The target was a Nudix hydrolase domain-containing protein from Lactobacillaceae.

Target sequence: MGYLLQLRQFVGHRPLISTGAATLVYNSKNQLLLVYRTDTHLWGLPSGSKELNEALETTAIREVAEETGIRISAPTFKTLLSGPQMQFKYPNGDQIDAVIVVYQATATDQPLLPQAGETERVRYFSLNALPAPDQLTGFSAAILKAAALIEPSS

Starting binder sequence: MILSRIIKAPGVTLEEAEEWYQELQEVLREYKEKHREFVSVVLYAYKDEDDGENYFELAFFFYRDVDREDAEEIADEMEEKLRRKLERLIRRR

The two are predicted to dock like this:
């Protein structure tokens, strides 16, 4: 059970400050890796909160591998997001106020392996055919806008 | 700390690997409850360029401050369980 989920046992759905990583993973065709989440039924970047004593680069590597089966190495810093746009409420009522470091990485050709119970589908998308903002999680829409991969506000 | 175990399983398909990964989630939940030092296990699939066969890597993630010998023992235990699950899965062909 991860650190934030352990805290939920004590604080319920109240907002928790979360520090995590989201990764822009590109294949050799410059297509972006997205996951279709079981809980939201929305597309998003592979992402998750750091565990205690974990460097954020390791968080990025681990979350990509867990959710998609894709190995990345040496993810590089892209940007950091925090503030009001990074406050989210999950369908189960859990609330977070997130600080997300966005990494980028290139994957080698590997089979995609969706994570049971967390990820329904995993897919590479052409950059000119990304899901519409209303098909993206709030986190991932904010991140993709900040990375100039989708249009700011529409 | 990340520990790796290479699994050579000639003839295992990617569909079987996906089923194996589903069963891995059960082992993962068990070991997260038993061992506070353990973070996760993930499965990578690769294609051998020489013979075209799939091979696999189990990557075990531990907190940085864990004793390496303890982490190796946990990884060995989990690898054995996961290998047995794979063997049962391919016997059902």
């Amino acid at each position: 059970m991860g650190y934030l989920l352990q805290l939920r046992q004590f604080v319920g759905h109240r907002p928790l400050i979360s520090t995590g990583a989201a990764t822009l993973v590109y294949n050799s065709k410059n297509q972006l890796l997205l996951v279709y989440r079981t809980d939201t039924h929305l597309w998003g970047l592979p992402s998750g909160s750091k565990e205690l004593n974990e460097a954020l680069e390791t968080t990025a590597i681990r979350e990509v591998a867990e959710e998609t089966g894709i190995r990345i190495s040496a993810p590089t810093f892209k940007t950091l997001l925090s503030g009001p746009q990074m406050q989210f409420k999950y369908p189960n009522g859990d609330q977070i106020d997130a600080v997300i470091v966005v990494y980028q990485a290139t994957a080698t050709d590997q089979p995609l392996l969706p994570q049971a119970g967390e990820t329904e589908r995993v897919r590479y998308f052409s950059l000119n055919a990304l899901p519409a903002p209303d098909q993206l999680t709030g986190f991932s829409a904010a991140i993709l806008k900040a990375a100039a991969l989708i249009e700011p506000s529409s | 700390m990340i520990l790796s175990r290479i699994i050579k399983a000639p003839g295992v398909t990617l569909e079987e690997a996906e089923e194996w990964y589903q069963e891995l989630q059960e082992v993962l939940r068990e070991y997260k409850e038993k061992h506070r030092e353990f973070v996760s296990v993930v499965l990578y699939a690769y294609k051998d360029e020489d013979d075209g066969e799939n091979y696999f890597e189990l990557a075990f993630f531990f907190y940085r401050d864990v004793d390496r010998e303890d982490a190796e023992e946990i990884a060995d235990e989990m690898e054995e369980k996961l290998r047995r699950k794979l063997e049962r899965l391919i016997r059902r062909r």

All structures were computed, and every effect on binding was inferred from those models rather than measured.

## Mutant 1: helix 1

E18L left predicted binding essentially unchanged. The binder's Glu18 had only grazed target Leu113 and Pro114, whereas leucine packed against Leu113. The hydrophobic pairing was chemically reasonable but brought no evident gain, so the starting design remained the template.

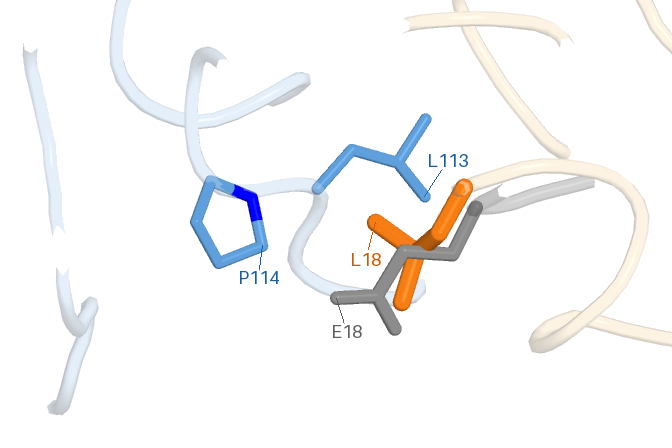
E18L beside target Leu113 and Pro114, with the old side chain in gray, the new one in orange and target residues in blue. In every panel, a dashed line is a polar contact in that particular model; only those that persist from model to model count as bonds in the text.

## Mutant 2: helix 1 and strands 2 and 3

With Y21F/Y44Q/E57D, the modelled interface deteriorated sharply, and no reliable complex emerged. In the template, Tyr21 hydrogen-bonded to the backbone of target Glu66, Tyr44 covered target Ala65, Gly69, Ile70 and Arg71, and Glu57 formed a salt bridge with that arginine. The mutations removed a hydroxyl, replaced a broad ring and shortened an acid's reach, respectively. Any of these could have been responsible.

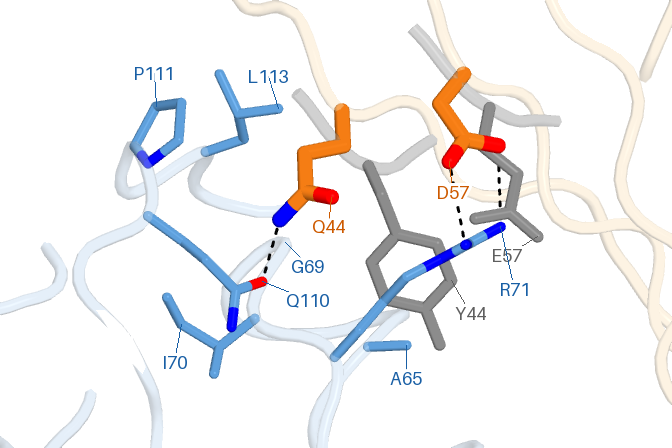
Y44Q and E57D with target Ala65, Gly69, Ile70 and Arg71.

## Mutant 3: strands 2 and 3

Predicted affinity fell steeply with Y44K/Y46Q/E57F, and the binder's placement became uncertain. All the original residues had engaged target Arg71: Tyr44 by packing, Tyr46 by a hydrogen bond and Glu57 by a salt bridge. Removing the acid while introducing a lysine probably made this face less hospitable to a positive charge.

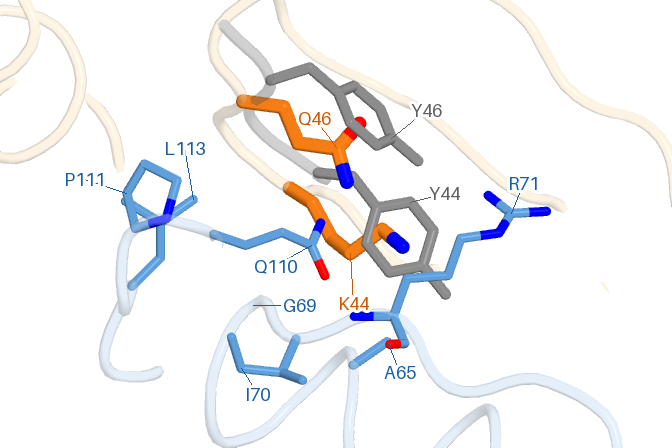
Y44K and Y46Q laid onto the template's pose, near target Ala65, Gly69, Ile70 and Arg71.

## Mutant 4: strand 3

F61E made predicted binding much weaker, leaving no dependable binding mode. The binder's Phe61 had rested on Thr58 and Arg62 of a target helix. Although glutamate might in principle pair with the arginine, the result suggested that this site needed the ring's nonpolar surface more than an opposite charge.

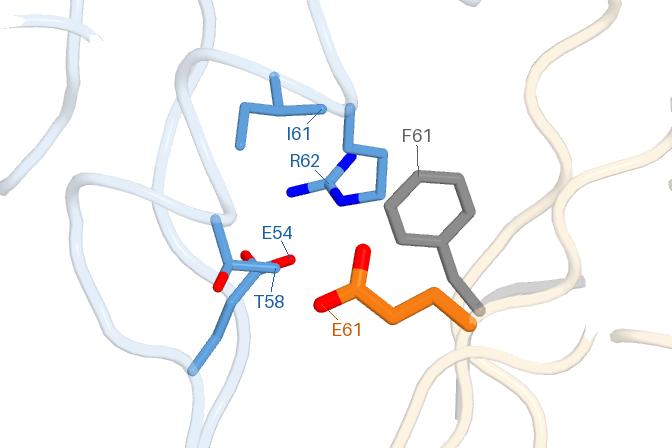
F61E laid onto the template's pose, with target Thr58, Ile61 and Arg62.

## Mutant 5: helix 1 and strand 2

E18I/L43T/A45L greatly reduced predicted binding, and the model could not settle on a complex. The binder's Leu43 had packed against target Leu113 and its Ala45 against target Pro111, while Glu18 lay at the margin of the same loop. Threonine may have offered too little hydrophobic surface, or leucine at 45 too much bulk; the combination could not distinguish these from an effect of Ile18.

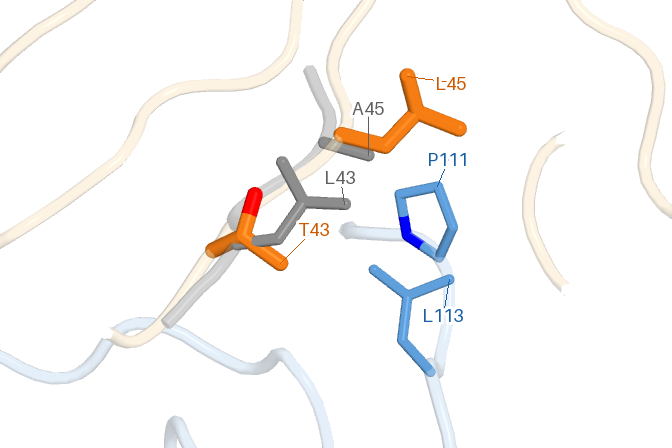
L43T and A45L laid onto the template's pose, beside target Pro111 and Leu113.

## Mutant 6: strands 2 and 3

The modelled interface deteriorated badly with L43S/E57W/F61Y, which yielded no trustworthy placement. Serine removed most of the side chain that had met target Leu113, and tryptophan could not supply the charge that had paired with target Arg71. Tyrosine kept a ring at the position facing target Thr58 and Arg62, but its own effect was obscured by the other mutations.

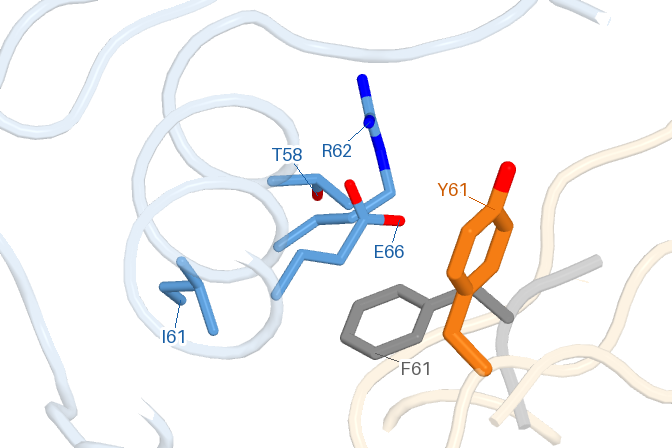
F61Y with target Thr58, Ile61, Arg62 and Glu66.

## Mutant 7: strand 3 and the following loop

For E57Y/Y63F, predicted binding was far weaker and the docking uncertain. The binder's Tyr63 had lain against target Glu51 and Leu52, a contact that phenylalanine could plausibly retain. Losing the salt bridge from Glu57 to target Arg71 seemed the likelier cause, though neither mutation was tested alone.

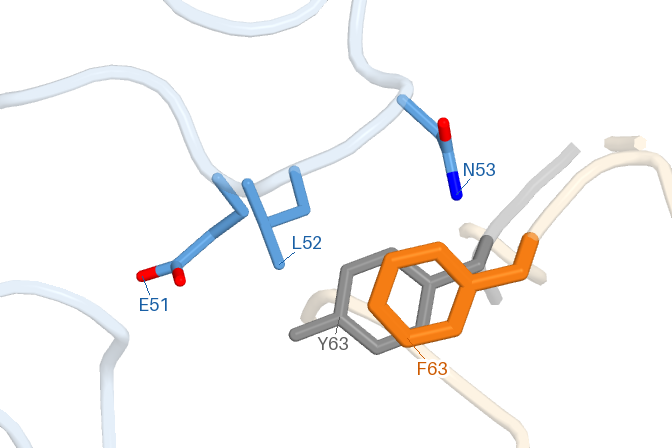
Y63F laid onto the template's pose, next to target Glu51, Leu52 and Asn53.

## Mutant 8: strand 2 and the loop after strand 3

A45V/Y63R/R64D improved predicted binding and became the template. Valine kept alanine's contact with target Pro111 and offered it slightly more nonpolar surface. Arg63 only brushed target Leu52 and Asn53, where tyrosine had packed on Glu51 and Leu52. Asp64 stayed in light contact with target Asn53, losing the arginine's glancing contact with Ala55. These contacts did not clearly explain the gain or single out a mutation.

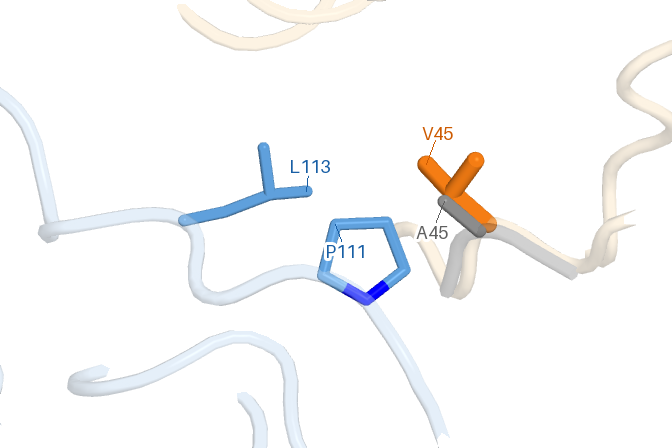
A45V beside target Pro111 and Leu113.

## Mutant 9: strands 1 and 2

Predicted affinity fell markedly with I2L/L43Y/Y46H. Leu2 lost the isoleucine's faint contact with target Thr58, and His46 merely skimmed target Arg71, to which tyrosine had hydrogen-bonded. Tyr43 still packed on target Leu113, but the binder's Leu14 left Pro111, and its Tyr21 lost both Leu113 and the bond to the Glu66 backbone. New packing on target Asn53, Gly69 and Ala116 did not compensate. The larger ring at 43 may have displaced neighboring contacts, although it was not isolated.

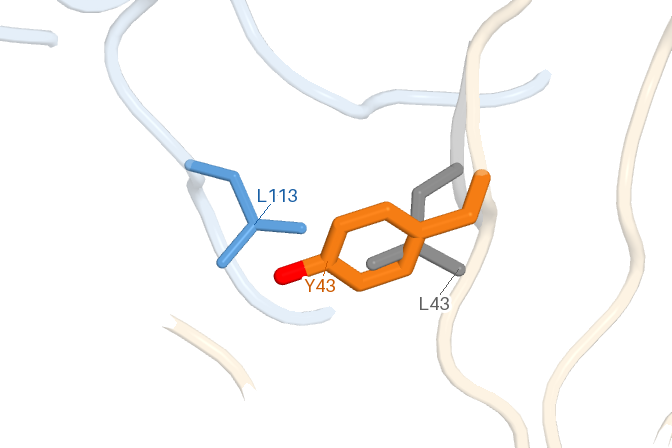
L43Y beside target Leu113.

## Mutant 10: strand 2

Y44M/V45L/Y46E severely weakened predicted binding, with no credible complex. The template's Tyr44 had covered target Ala65, Ile70 and Arg71, its Val45 had met Pro111, and its Tyr46 had bonded to Arg71. A flexible methionine and an extra acid apparently could not stand in for the rings, or leucine was too large beside the proline.

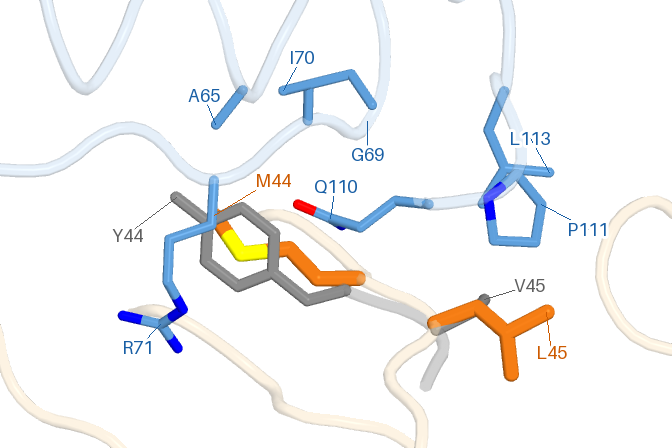
Y44M and V45L with target Ala65, Ile70, Arg71 and Pro111.

## Mutant 11: strand 2

S40L caused a large fall in predicted affinity and left the binding mode unresolved. The binder's Ser40 had sat against target Arg62 and hydrogen-bonded to Glu66. Leucine has no hydroxyl for that bond and probably crowded these charged side chains, pointing to a need for a small polar residue.

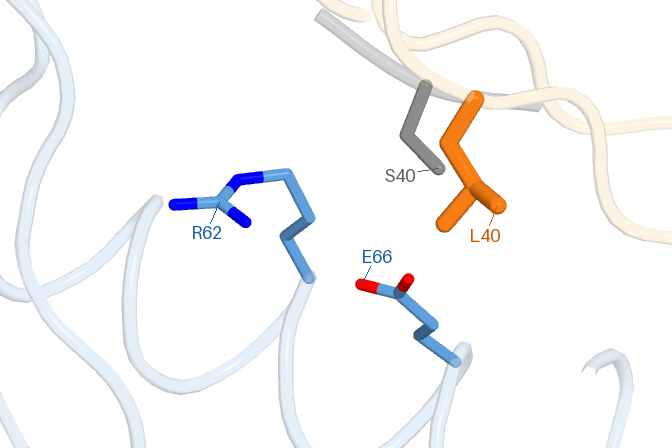
S40L with target Arg62 and Glu66.

## Mutant 12: helix 1 and strands 2 and 3

Predicted binding was drastically reduced by Q22L/L43S/F61Q, and no convincing arrangement was found. In the template, Gln22 packed on target Ala116, Leu43 on Leu113, and Phe61 on Thr58 and Arg62. Making both strand positions polar probably stripped away useful hydrophobic packing, so little could be concluded about Leu22.

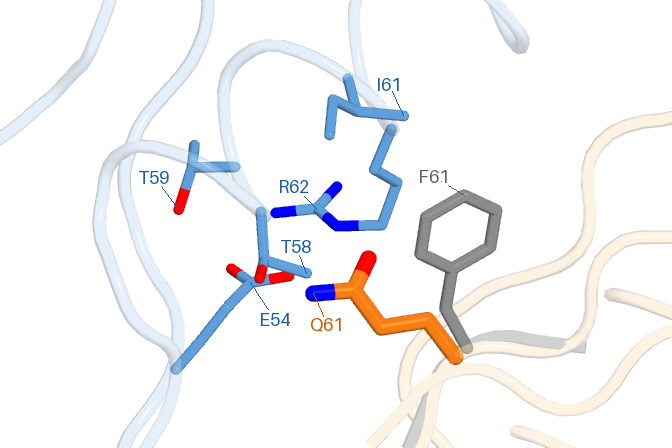
F61Q laid onto the template's pose, with target Thr58, Ile61 and Arg62.

## Mutant 13: helix 1

With L28R, predicted affinity rose, and the mutant became the template. Leu28 had made no consistent contact with the target, while the longer arginine just reached target Glu66 and Gln115. The binder's Arg63 also gained packing on target Asn53. A positive charge near Glu66 may have helped, though the direct contact was light.

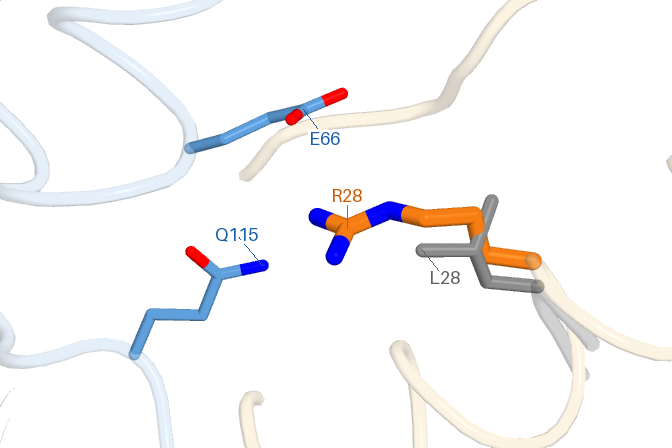
L28R with target Glu66 and Gln115.

## Mutant 14: the loop after strand 3

R63W made no appreciable difference to predicted binding, and the template was retained. Arg63 had packed on target Leu52 and Asn53. Tryptophan kept the Asn53 contact and hydrogen-bonded to the Leu52 backbone, but the binder's Asp65 lost its bond and packing with Asn53. The gain and loss appeared to cancel.

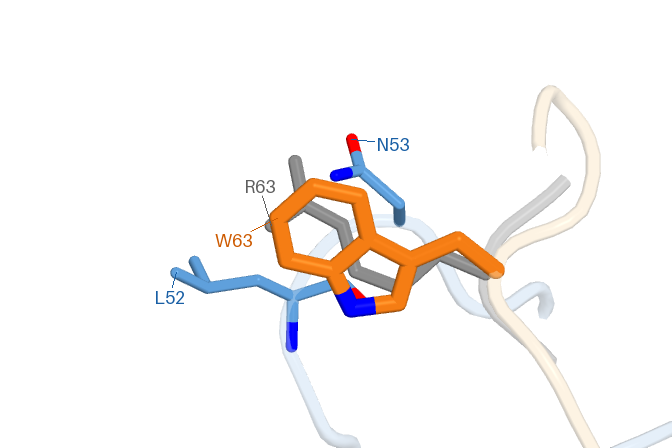
R63W beside target Leu52 and Asn53.

## Mutant 15: helix 1

The modelled interface improved with Y21K, which was carried into the template. Tyr21 had bonded to the backbone of target Glu66 and packed on Leu113. Lysine preserved both interactions and added hydrogen bonds to the backbones of target Leu113 and Pro114. Its ammonium group can donate to several carbonyls at once, which probably tied the target's helix and loop to the binder more effectively than a hydroxyl could. The binder's Val45 also gained a backbone hydrogen bond to target Gln110.

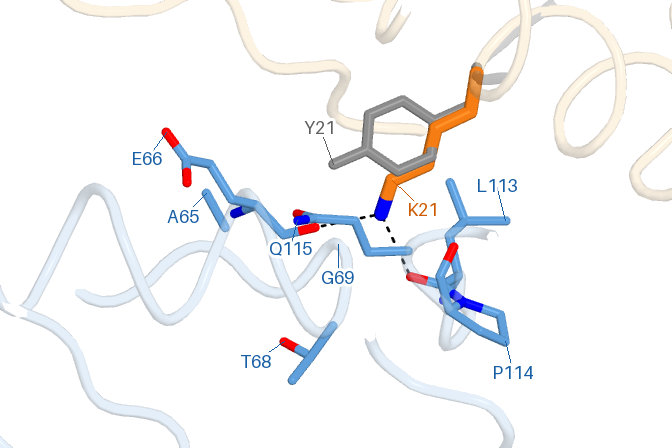
Y21K among target Glu66, Leu113, Pro114 and Gln115.

## Mutant 16: strand 2

L43K made predicted binding much weaker. Leu43 had only lightly touched target Gly69 and Leu113, and lysine still grazed Leu113. The larger losses lay nearby: the binder's Leu14 left target Pro111, and Lys21 lost its bonds to the Glu66 and Leu113 backbones. Leucine therefore seemed to support the surrounding fit, a role that a long, charged side chain filled poorly.

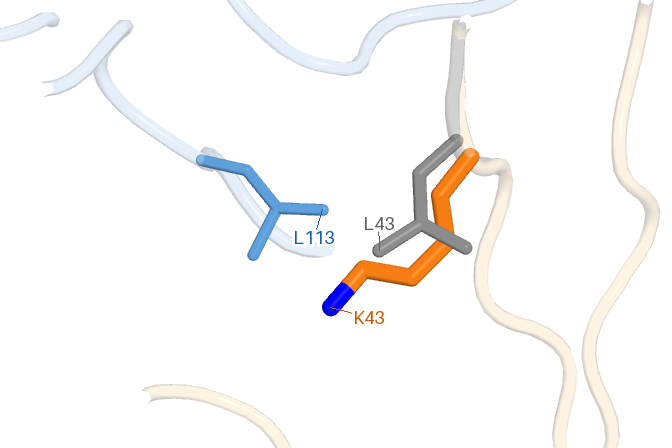
L43K beside target Leu113.

## Mutant 17: helix 1 and strand 2

Predicted binding was stronger with E18L/V39I, and both mutations entered the template. Leu18 packed on target Leu113, as Glu18 did by this stage. Ile39 kept valine's contacts with target Glu51 and Arg62 and extended to Glu54, while the binder's Lys21 gained packing on target Gln115. The earlier neutral result for E18L hinted that isoleucine mattered more, but that test used a different template and V39I was never tried alone.

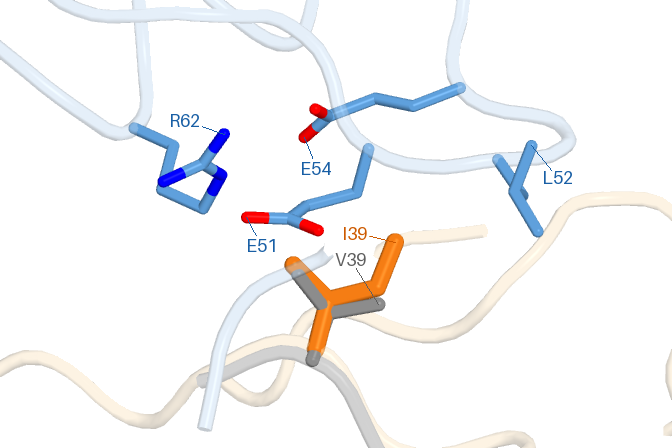
V39I with target Glu51, Glu54 and Arg62.

## Mutant 18: helix 1

L14H left predicted affinity about level, so the template was kept. Leu14 had packed on target Pro111, whereas histidine made only glancing contact with Pro111, Leu112 and Leu113. The binder's Leu43 gained packing on target Leu113, perhaps offsetting the looser contact.

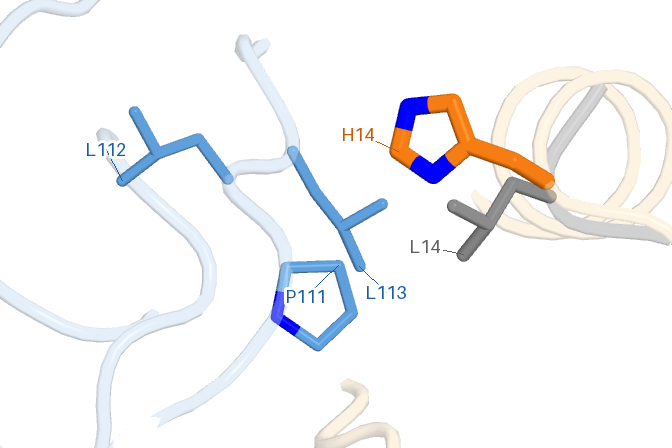
L14H near target Pro111, Leu112 and Leu113.

## The final design and the target's preferences

The best design was mutant 17, which carried E18L/Y21K/L28R/V39I/A45V/Y63R/R64D. Its complex was modelled with confidence, and its predicted binding was far stronger than that of the starting design.

Final binder sequence: MILSRIIKAPGVTLEEALEWKQELQEVRREYKEKHREFISVVLYVYKDEDDGENYFELAFFFRDDVDREDAEEIADEMEEKLRRKLERLIRRR

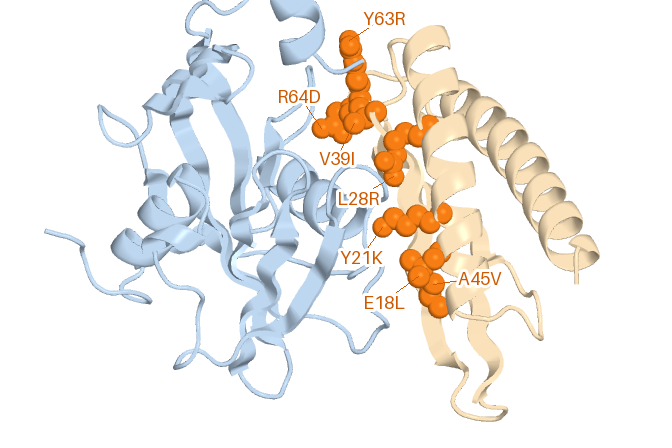
The final complex, with the target in pale blue, the binder in pale orange and side chains that differ from the start as orange spheres.

Along the target helix from Thr58 to Glu66, the predictions favored nonpolar packing with a precisely placed polar group. The binder's Phe61 covered target Thr58, Ile61 and Arg62, with Ile39 on Arg62 and Val42 on Ala65 and Glu66, while the small Ser40 bonded to Glu66. Target Arg71 was held by the binder's Tyr44, Tyr46 and Glu57. Every mutant that altered this group had much weaker predicted binding, though always with several mutations present.

At the target loop from Gln110 to Ala116, the models favored modest aliphatic side chains at binder positions 18, 43 and 45, together with donors for exposed backbone. Lys21 bridged this loop and the Glu66 backbone, and Arg28 finally packed on target Glu66 and bonded to Gln115, with the binder's Gln22 and Gln25 meeting Ala116. The edges were more permissive: position 14 accepted histidine and position 63 tryptophan, while the binder's Asp64 and Asp65 bonded to target Asn53 in the final model.

The clearest substitutions to avoid, according to the predictions, were a bulky nonpolar residue at binder position 40, an acid at 61 and a lysine at 43. No replacement for Leu43 was part of a mutant that held its predicted affinity, and leucine at 45 was also suspect, though seen only in combinations. Overall, the predictions favored preserving the central strand contacts and adding donors from helix 1 that could reach target Glu66 and the loop around Leu113.